# Shaping a nanobody against an iron-molybdenum cofactor biosynthesis domain

The target is a dinitrogenase iron-molybdenum cofactor biosynthesis domain-containing protein from Pseudomonadota: MNMEAADSGALVAVATKHGRQVDLHFGHADEFNLYRVDGQGAHLVEVRKVEHYCQEGEGDDDRREQILRALAGCAALFVARVGDGPRARLEKAGIEPVDQYAHEEIEPSLLAWYQGKATF

The starting binder is a nanobody (VHH): QVQLQESGGGLVQPGGSLRLSCAASGFTFEDHAMYWVRQAPEKGLEWVSVIGSDGSSKYYADSVKGRFTVSRDNAKNTLYLQMNSLKPEDAAQYYCAKLLSSSGNKVTGVRGQGTQVTVSS

In silico complex, binder last:
Amino acid sequence: MNMEAADSGALVAVATKHGRQVDLHFGHADEFNLYRVDGQGAHLVEVRKVEHYCQEGEGDDDRREQILRALAGCAALFVARVGDGPRARLEKAGIEPVDQYAHEEIEPSLLAWYQGKATF
Amino acid sequence: QVQLQESGGGLVQPGGSLRLSCAASGFTFEDHAMYWVRQAPEKGLEWVSVIGSDGSSKYYADSVKGRFTVSRDNAKNTLYLQMNSLKPEDAAQYYCAKLLSSSGNKVTGVRGQGTQVTVSS
Repeated sequence: MNMEAADSGALVAVATKHGRQVDLHFGHADEFNLYRVDGQGAHLVEVRKVEHYCQEGEGDDDRREQILRALAGCAALFVARVGDGPRARLEKAGIEPVDQYAHEEIEPSLLAWYQGKATF
Repeated sequence: QVQLQESGGGLVQPGGSLRLSCAASGFTFEDHAMYWVRQAPEKGLEWVSVIGSDGSSKYYADSVKGRFTVSRDNAKNTLYLQMNSLKPEDAAQYYCAKLLSSSGNKVTGVRGQGTQVTVSS
């Protein structure tokens, strides 16, 4: 039984320079801090890497696909900025793009976002 | 099981202050983020504030930033909301809440019975 997938809240990726604020935009992140957000709080569980920019041989579409693969299993991505193209790709992949907390502190922002999904 | 009891509401003039309290029991309070939400007549629930489990992470709805302060005392299992510079639009039933880890893609919360804040001149 996979109790964590059924009962463990949401897995959320955050684009961040230093792990404090939501302060990178979509295409400039080479890694993501992944948080589990649940009833107890927001907890960093993984730092997941994306292929480096210097491996660019096929342009922006290949990098976007590598970023999407790095976001596998995430319900949402917190970024400072995301363009219309990448936003559509994230939504198609079932990943909510969240840019309303640009430059806010990560953990309180995740908690505020998560409560918006709750039924009381 | 989980019980949340809000208190401290009342009638206040615009610009006044109130301090709400929420007594918590039936769970390990210090392990959970806590929330304040409010509901005005004929409106849905509106999120007001969140505070992380150790009290260091705090965030507020734009409508209350700079006027409201959330805090908690984990030794007393109590959540607080200091409300200053109250406005008529702050009038609502105020609830403290905790979120549950629920199965699937649904999130369920638990709230208390609430305490009424009325702001009128």

The site centres on a target helix carrying P108, L111, A112, Y114 and Q115, together with the tail that follows it, ending in F120, and a loop at Q40. The nanobody lays CDR1, CDR2 and part of its framework against the helix, while CDR3 runs alongside the tail. Residues are numbered sequentially along each chain, without an antibody numbering scheme.

All structures and binding effects here are inferred by computation, and none is measured. Each variant is made from the best design so far, the incumbent, and compared with it.

## CDR3 and CDR2 along the helix

The binder's L99, in CDR3, rests against target residues Y114, Q115 and F120. Which direction does predicted binding move with L99->Y?

Sharply downward. The variant cannot be placed reliably on the target, so its contacts are unknown. A plausible reading is that the space between helix and tail suits leucine's shape and cannot take a long, rigid ring. L99 stays.

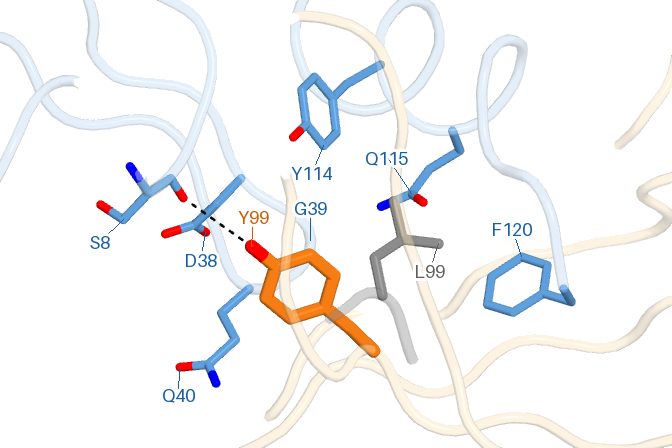
L99->Y, with the old side chain in gray, the new one in orange and target residues, including Y114, Q115 and F120, in blue. Each close-up shows one of several predicted models, with close polar atoms joined by dashes; some don't hold up in repeat predictions, and the text doesn't count them.

Further along CDR3, V107 touches the target's Y114, K117 and A118, and its backbone hydrogen-bonds to that of T119. Compared with the incumbent, does the V107->Y version have improved binding?

No, predicted binding declines steeply, and no dependable bound structure emerges. Backbone pairing holds two chains close together, so tyrosine may be unable to fit without pulling them apart.

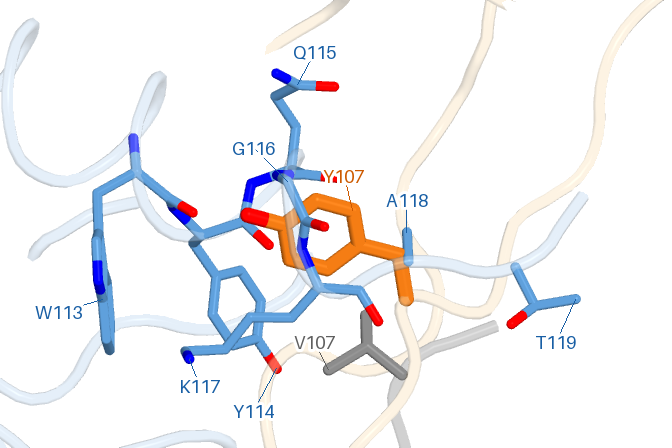
V107->Y, overlaid on the earlier design's pose beside target residues Y114, K117, A118 and T119.

In CDR2, S57 lies against the target's P108, near the start of the helix. What does S57->R do to the strength of the complex?

It is predicted to weaken it greatly, leaving the binding orientation uncertain. The target's nearby E105 and E107 might seem natural partners for arginine, but a salt bridge needs suitable geometry as well as opposite charges. The spot beside the proline may only have room for a small residue.

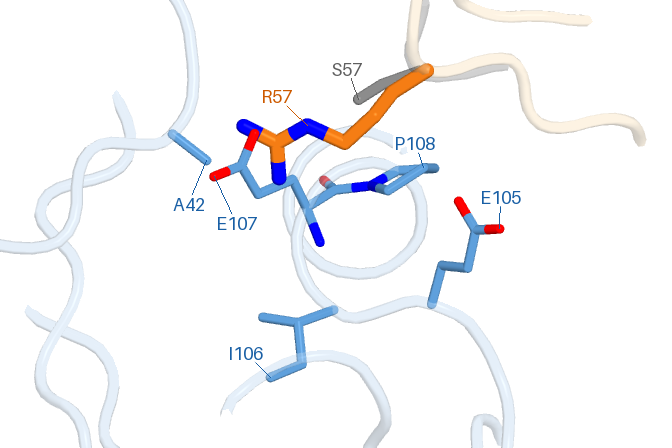
S57->R, overlaid on the earlier design's pose near target residues E105, E107 and P108.

Back in CDR3, L100 only grazes the target's Y114. How does the L100->R variant stack up against the incumbent on binding?

Ahead of it, by prediction, so it becomes the incumbent. R100 makes light contact with the target's M3, A6, D7 and Y114. Its neighbours gain more: L99 now reaches the target's A118, and the backbone of S101 hydrogen-bonds to the target's D7 and Y114. Trading an underused hydrophobic side chain for a positive one probably suits the acidic N-terminal stretch and helps it settle against CDR3.

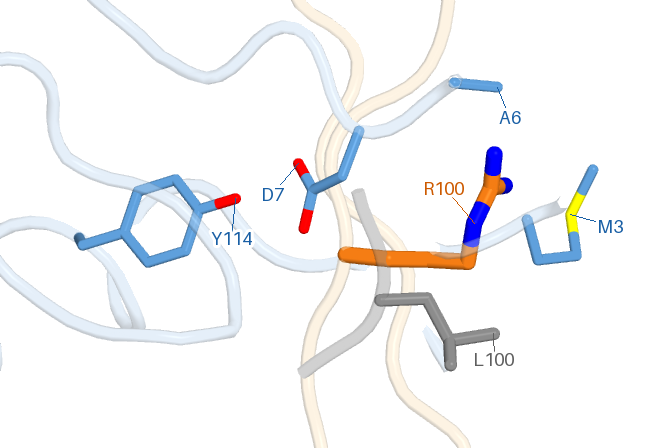
L100->R with target residues M3, A6, D7 and Y114.

## Around the target's Y114 and Q115

With R100 in place, the binder's L99 nestles among the target's Y114, Q115, A118 and F120. Which direction does binding move with L99->T?

Far downward in the prediction, with no trustworthy placement of the nanobody. Threonine is shorter, more polar and branched close to the backbone, so it probably cannot fill the hydrophobic space that leucine occupies.

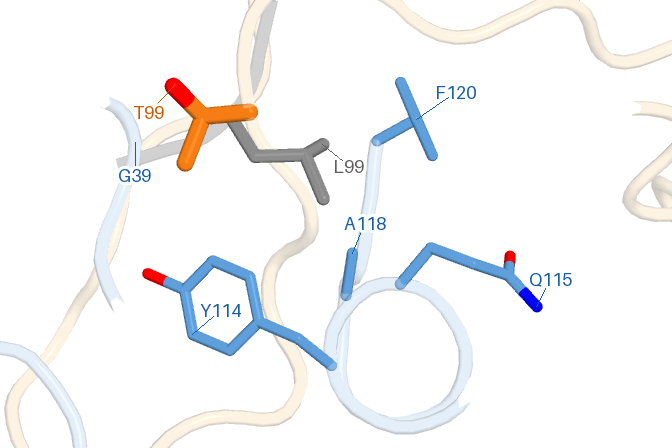
L99->T, overlaid on the earlier design's pose among target residues Y114, Q115, A118 and F120.

The swap L99->G removes that same side chain from between the target's Y114, Q115, A118 and F120. Does this version bind better than the incumbent?

No, computed binding declines severely, and the arrangement of the complex is unresolved. Glycine would leave a cavity and make the loop more flexible. Taken together, tyrosine, threonine and glycine suggest that this position needs both the size and the nonpolar character of leucine.

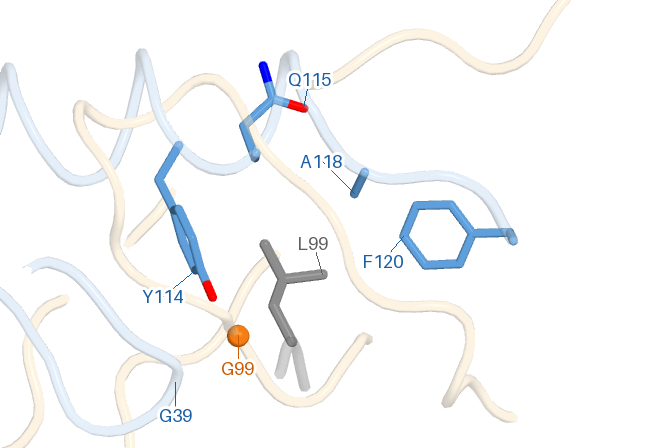
L99->G, overlaid on the earlier design's pose with target residues Y114, Q115, A118 and F120.

The binder's Y35, in CDR1, hydrogen-bonds to the backbone of the target's L111 and leans on Q115. What does Y35->L do to the strength of the complex?

It weakens the modelled complex by a wide margin, and no reliable contacts can be read. Leucine has neither the hydroxyl for that bond nor a flat ring to lay against glutamine. Either loss could be responsible, and this swap does not separate them.

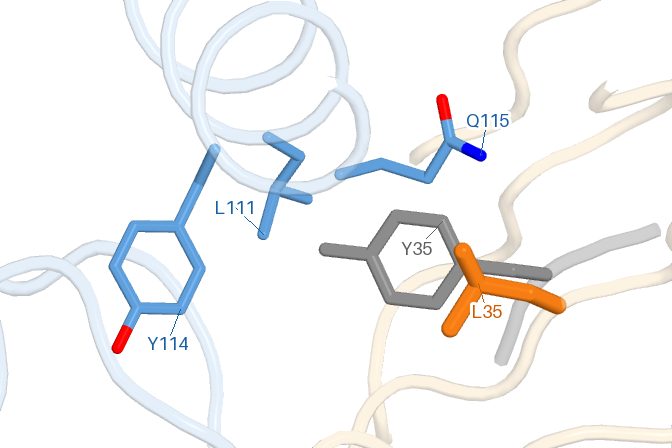
Y35->L with target residues L111, Y114 and Q115.

The binder's V107 still sits against the target's Y114, K117 and A118 and pairs with the backbone of T119. How does the V107->I variant stack up against the incumbent?

Far behind it in predicted binding, without a convincing docked structure. Isoleucine keeps valine's branching and adds just one carbon. The fit may be very tight, though the known contacts do not explain so large a loss.

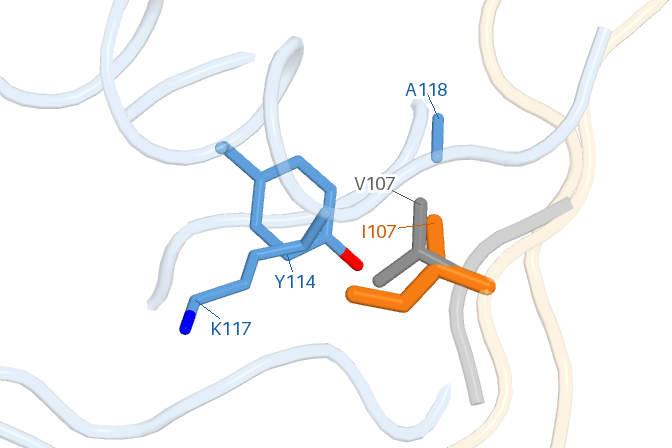
V107->I with target residues Y114, K117 and A118.

Which direction does binding move with V107->G, which takes away the side chain touching the target's Y114, K117 and A118?

Steeply downward, as computed, and again the nanobody has no settled position. Glycine could in principle keep the backbone bond to the target's T119, but it offers no side-chain packing and favors an extended strand less. Since larger and smaller replacements all fare badly, valine seems to match this space closely.

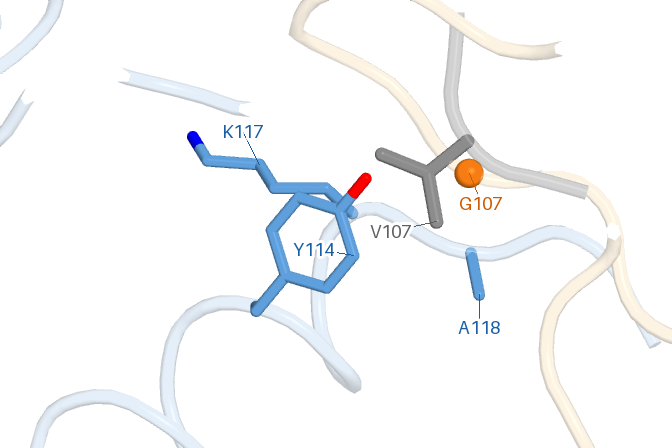
V107->G beside target residues Y114, K117 and A118.

## The CDR2 loop

The binder's D54 has no lasting contact with the target. Compared with the incumbent, does the D54->S version have improved binding?

Yes, predicted binding improves, and S54 is carried forward with R100. The serine makes no steady contact either. The gain appears over in CDR3, where S101 hydrogen-bonds to the backbone of the target's G9. Local contacts do not explain the result, although removing a negative charge may ease repulsion from a target that is acidic overall.

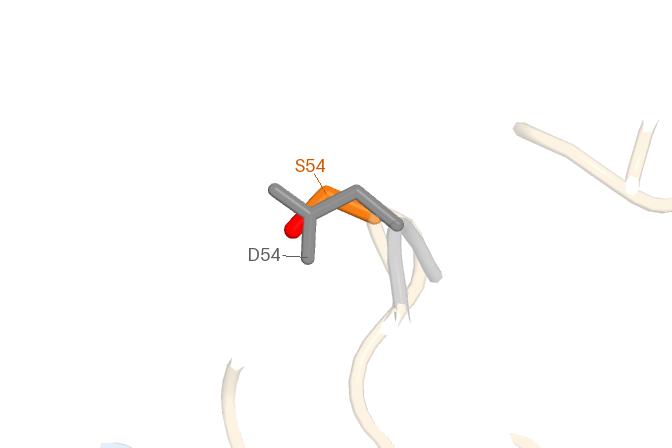
D54->S, with no target residue close enough to be drawn.

Nearby, the binder's G52 just brushes the target's L111. What does G52->L do to the strength of the complex?

It strengthens the modelled complex, and L52 joins S54 and R100 in the incumbent. The leucine lightly touches the target's Q40, G41, E107 and L111, and the surrounding interface shifts. The binder's Y35 gains packing against L111, its V37 meets Q115, and its Y59 hydrogen-bonds to E107. In exchange, the binder's H32 stops packing against Q40, and its A33 loses both a backbone bond to Q40 and contact with L111. Leucine's own contacts are slight, so the benefit may come from reseating the nanobody along the helix.

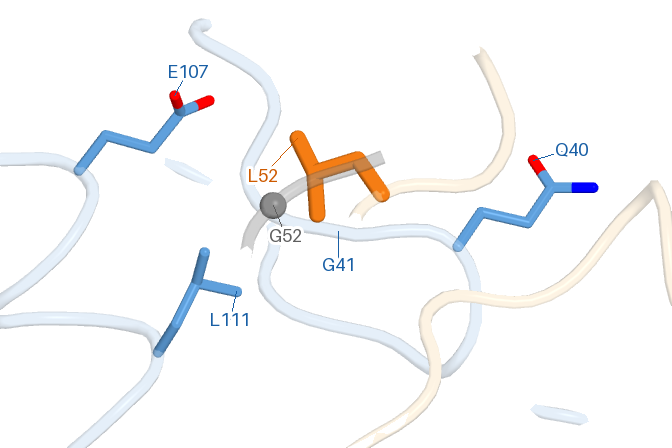
G52->L with target residues Q40, G41, E107 and L111.

The binder's L52 now sits loosely among the target's Q40, G41, E107 and L111. How does the L52->Y variant stack up against the incumbent?

Far behind it on computed binding, with no credible pose to inspect. Light contact need not mean spare room. The gap between loop and helix appears to accept more than glycine, yet tyrosine is probably too long or too rigid for it. L52 stays.

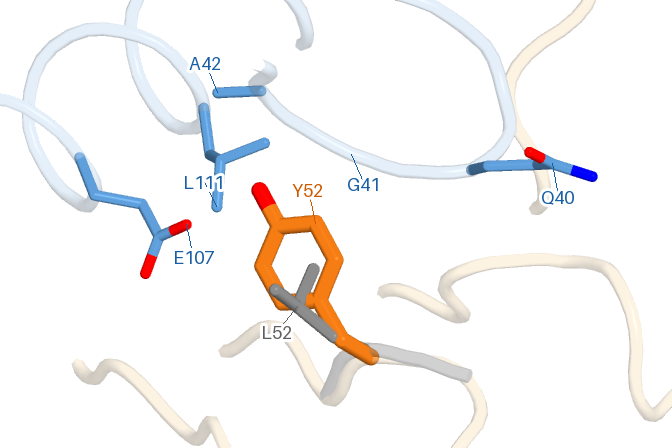
L52->Y, overlaid on the earlier design's pose near target residues Q40, G41, E107 and L111.

## The target's two ends and the Q40 loop

At the base of CDR3, A97 touches the target's terminal F120. Which direction does binding move with A97->V?

A long way downward in the prediction, and the bound geometry becomes uncertain. The binder's L45, L99 and R111 also surround F120 in the incumbent. Alanine's small size probably leaves the hollow that the ring occupies, and valine's extra methyl groups would crowd it.

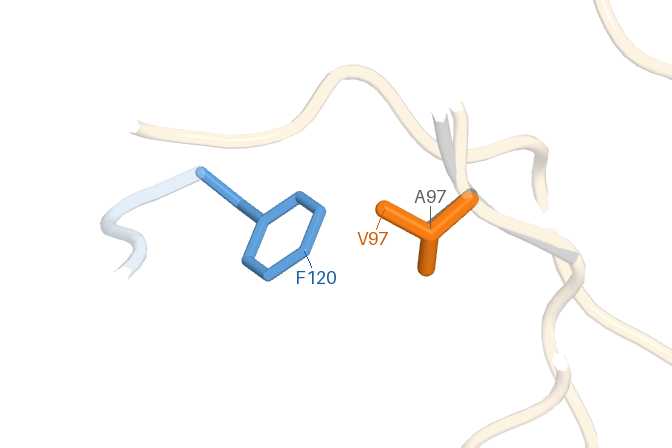
A97->V, overlaid on the earlier design's pose beside target residue F120.

In the middle of CDR3, S103 makes only glancing contact with the target's S8. Does the S103->R version bind better than the incumbent?

No, predicted binding is on a par, and the incumbent keeps S103. Arginine likewise only skims S8 and finds no new partner. The side chain probably points toward solvent, where size and charge matter little.

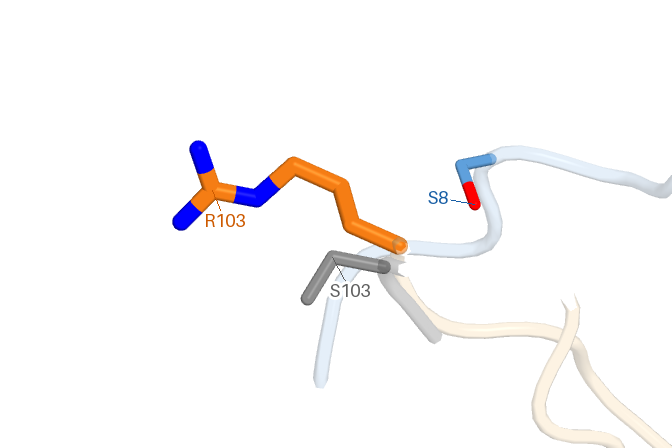
S103->R with target residue S8.

In CDR1, H32 now lies at the fringe of the target's E4 and G39. What does H32->L do to the strength of the complex?

It is predicted to weaken it greatly, so H32 stays. Leucine makes faint contact with the target's G39 and Q40, while the losses appear in CDR3. L99 no longer reaches the target's A118, and S101 loses its backbone bond with the target's S8 and a hydrogen bond to Y114. Histidine may help hold CDR3 and the target's N-terminal stretch in register, a role that its sparse direct contacts would not reveal.

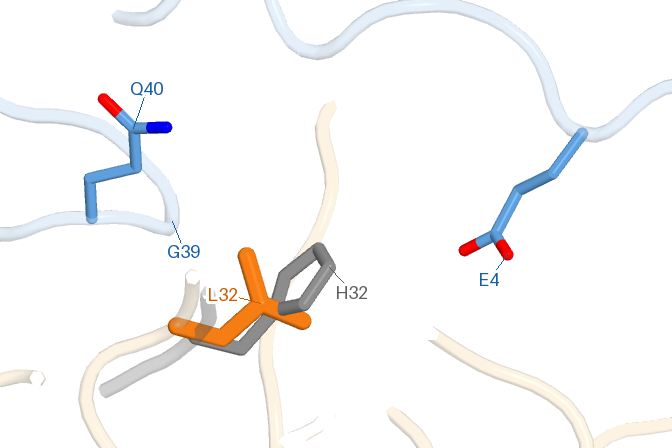
H32->L with target residues E4, G39 and Q40.

## The whole interface

The best design carries G52->L + D54->S + L100->R and is predicted to bind far better than the starting nanobody, with a confidently modelled interface.

Its sequence is: QVQLQESGGGLVQPGGSLRLSCAASGFTFEDHAMYWVRQAPEKGLEWVSVILSSGSSKYYADSVKGRFTVSRDNAKNTLYLQMNSLKPEDAAQYYCAKLRSSSGNKVTGVRGQGTQVTVSS

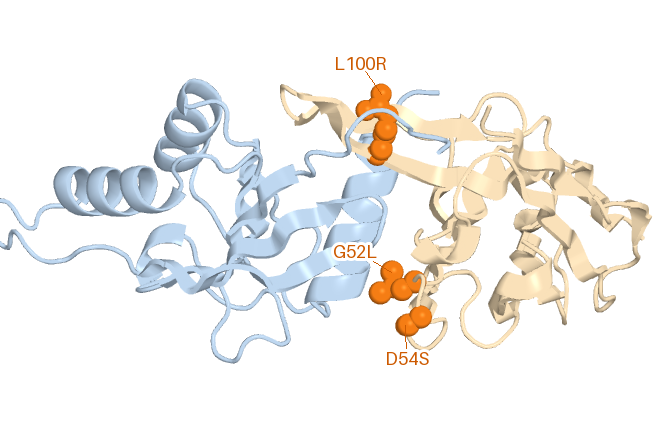
The final complex, with the target in pale blue, the binder in pale orange and the side chains that differ from the start as orange spheres.

The predictions favor a closely fitted nonpolar core where the target's helix meets its tail. The binder's L99 lies among Y114, Q115, A118 and F120, and a small A97 leaves room for F120 beside the binder's L45 and R111. Its V107 fits against Y114, K117 and A118, while the backbones of V107 and G109 pair with the target's T119.

Along the helix, they favor aromatic residues at binder positions 35, 47 and 59, supported by V37 and V50. These cover the target's P108, L111, A112 and Q115, and Y59 hydrogen-bonds to E107. Of this group only Y35 is tested by a swap. CDR2 does best with a medium-sized aliphatic residue at 52, neutral serine in place of aspartate at 54, and serine kept at 57.

Toward the target's N-terminus, they favor polar contacts. The binder's R100 hydrogen-bonds to the backbone of A6 and lies against D7, its K98 forms a salt bridge with E4, and its S101 and S102 hydrogen-bond to S8. The binder's H32 appears to support this region indirectly.

The swaps to avoid, on these predictions, are those that resize L99 or V107, enlarge A97, put tyrosine at 52, or replace H32 or Y35 with leucine. Positive charge is no general remedy for this acidic target: arginine improves predicted binding at 100, changes little at 103 and costs a great deal at 57.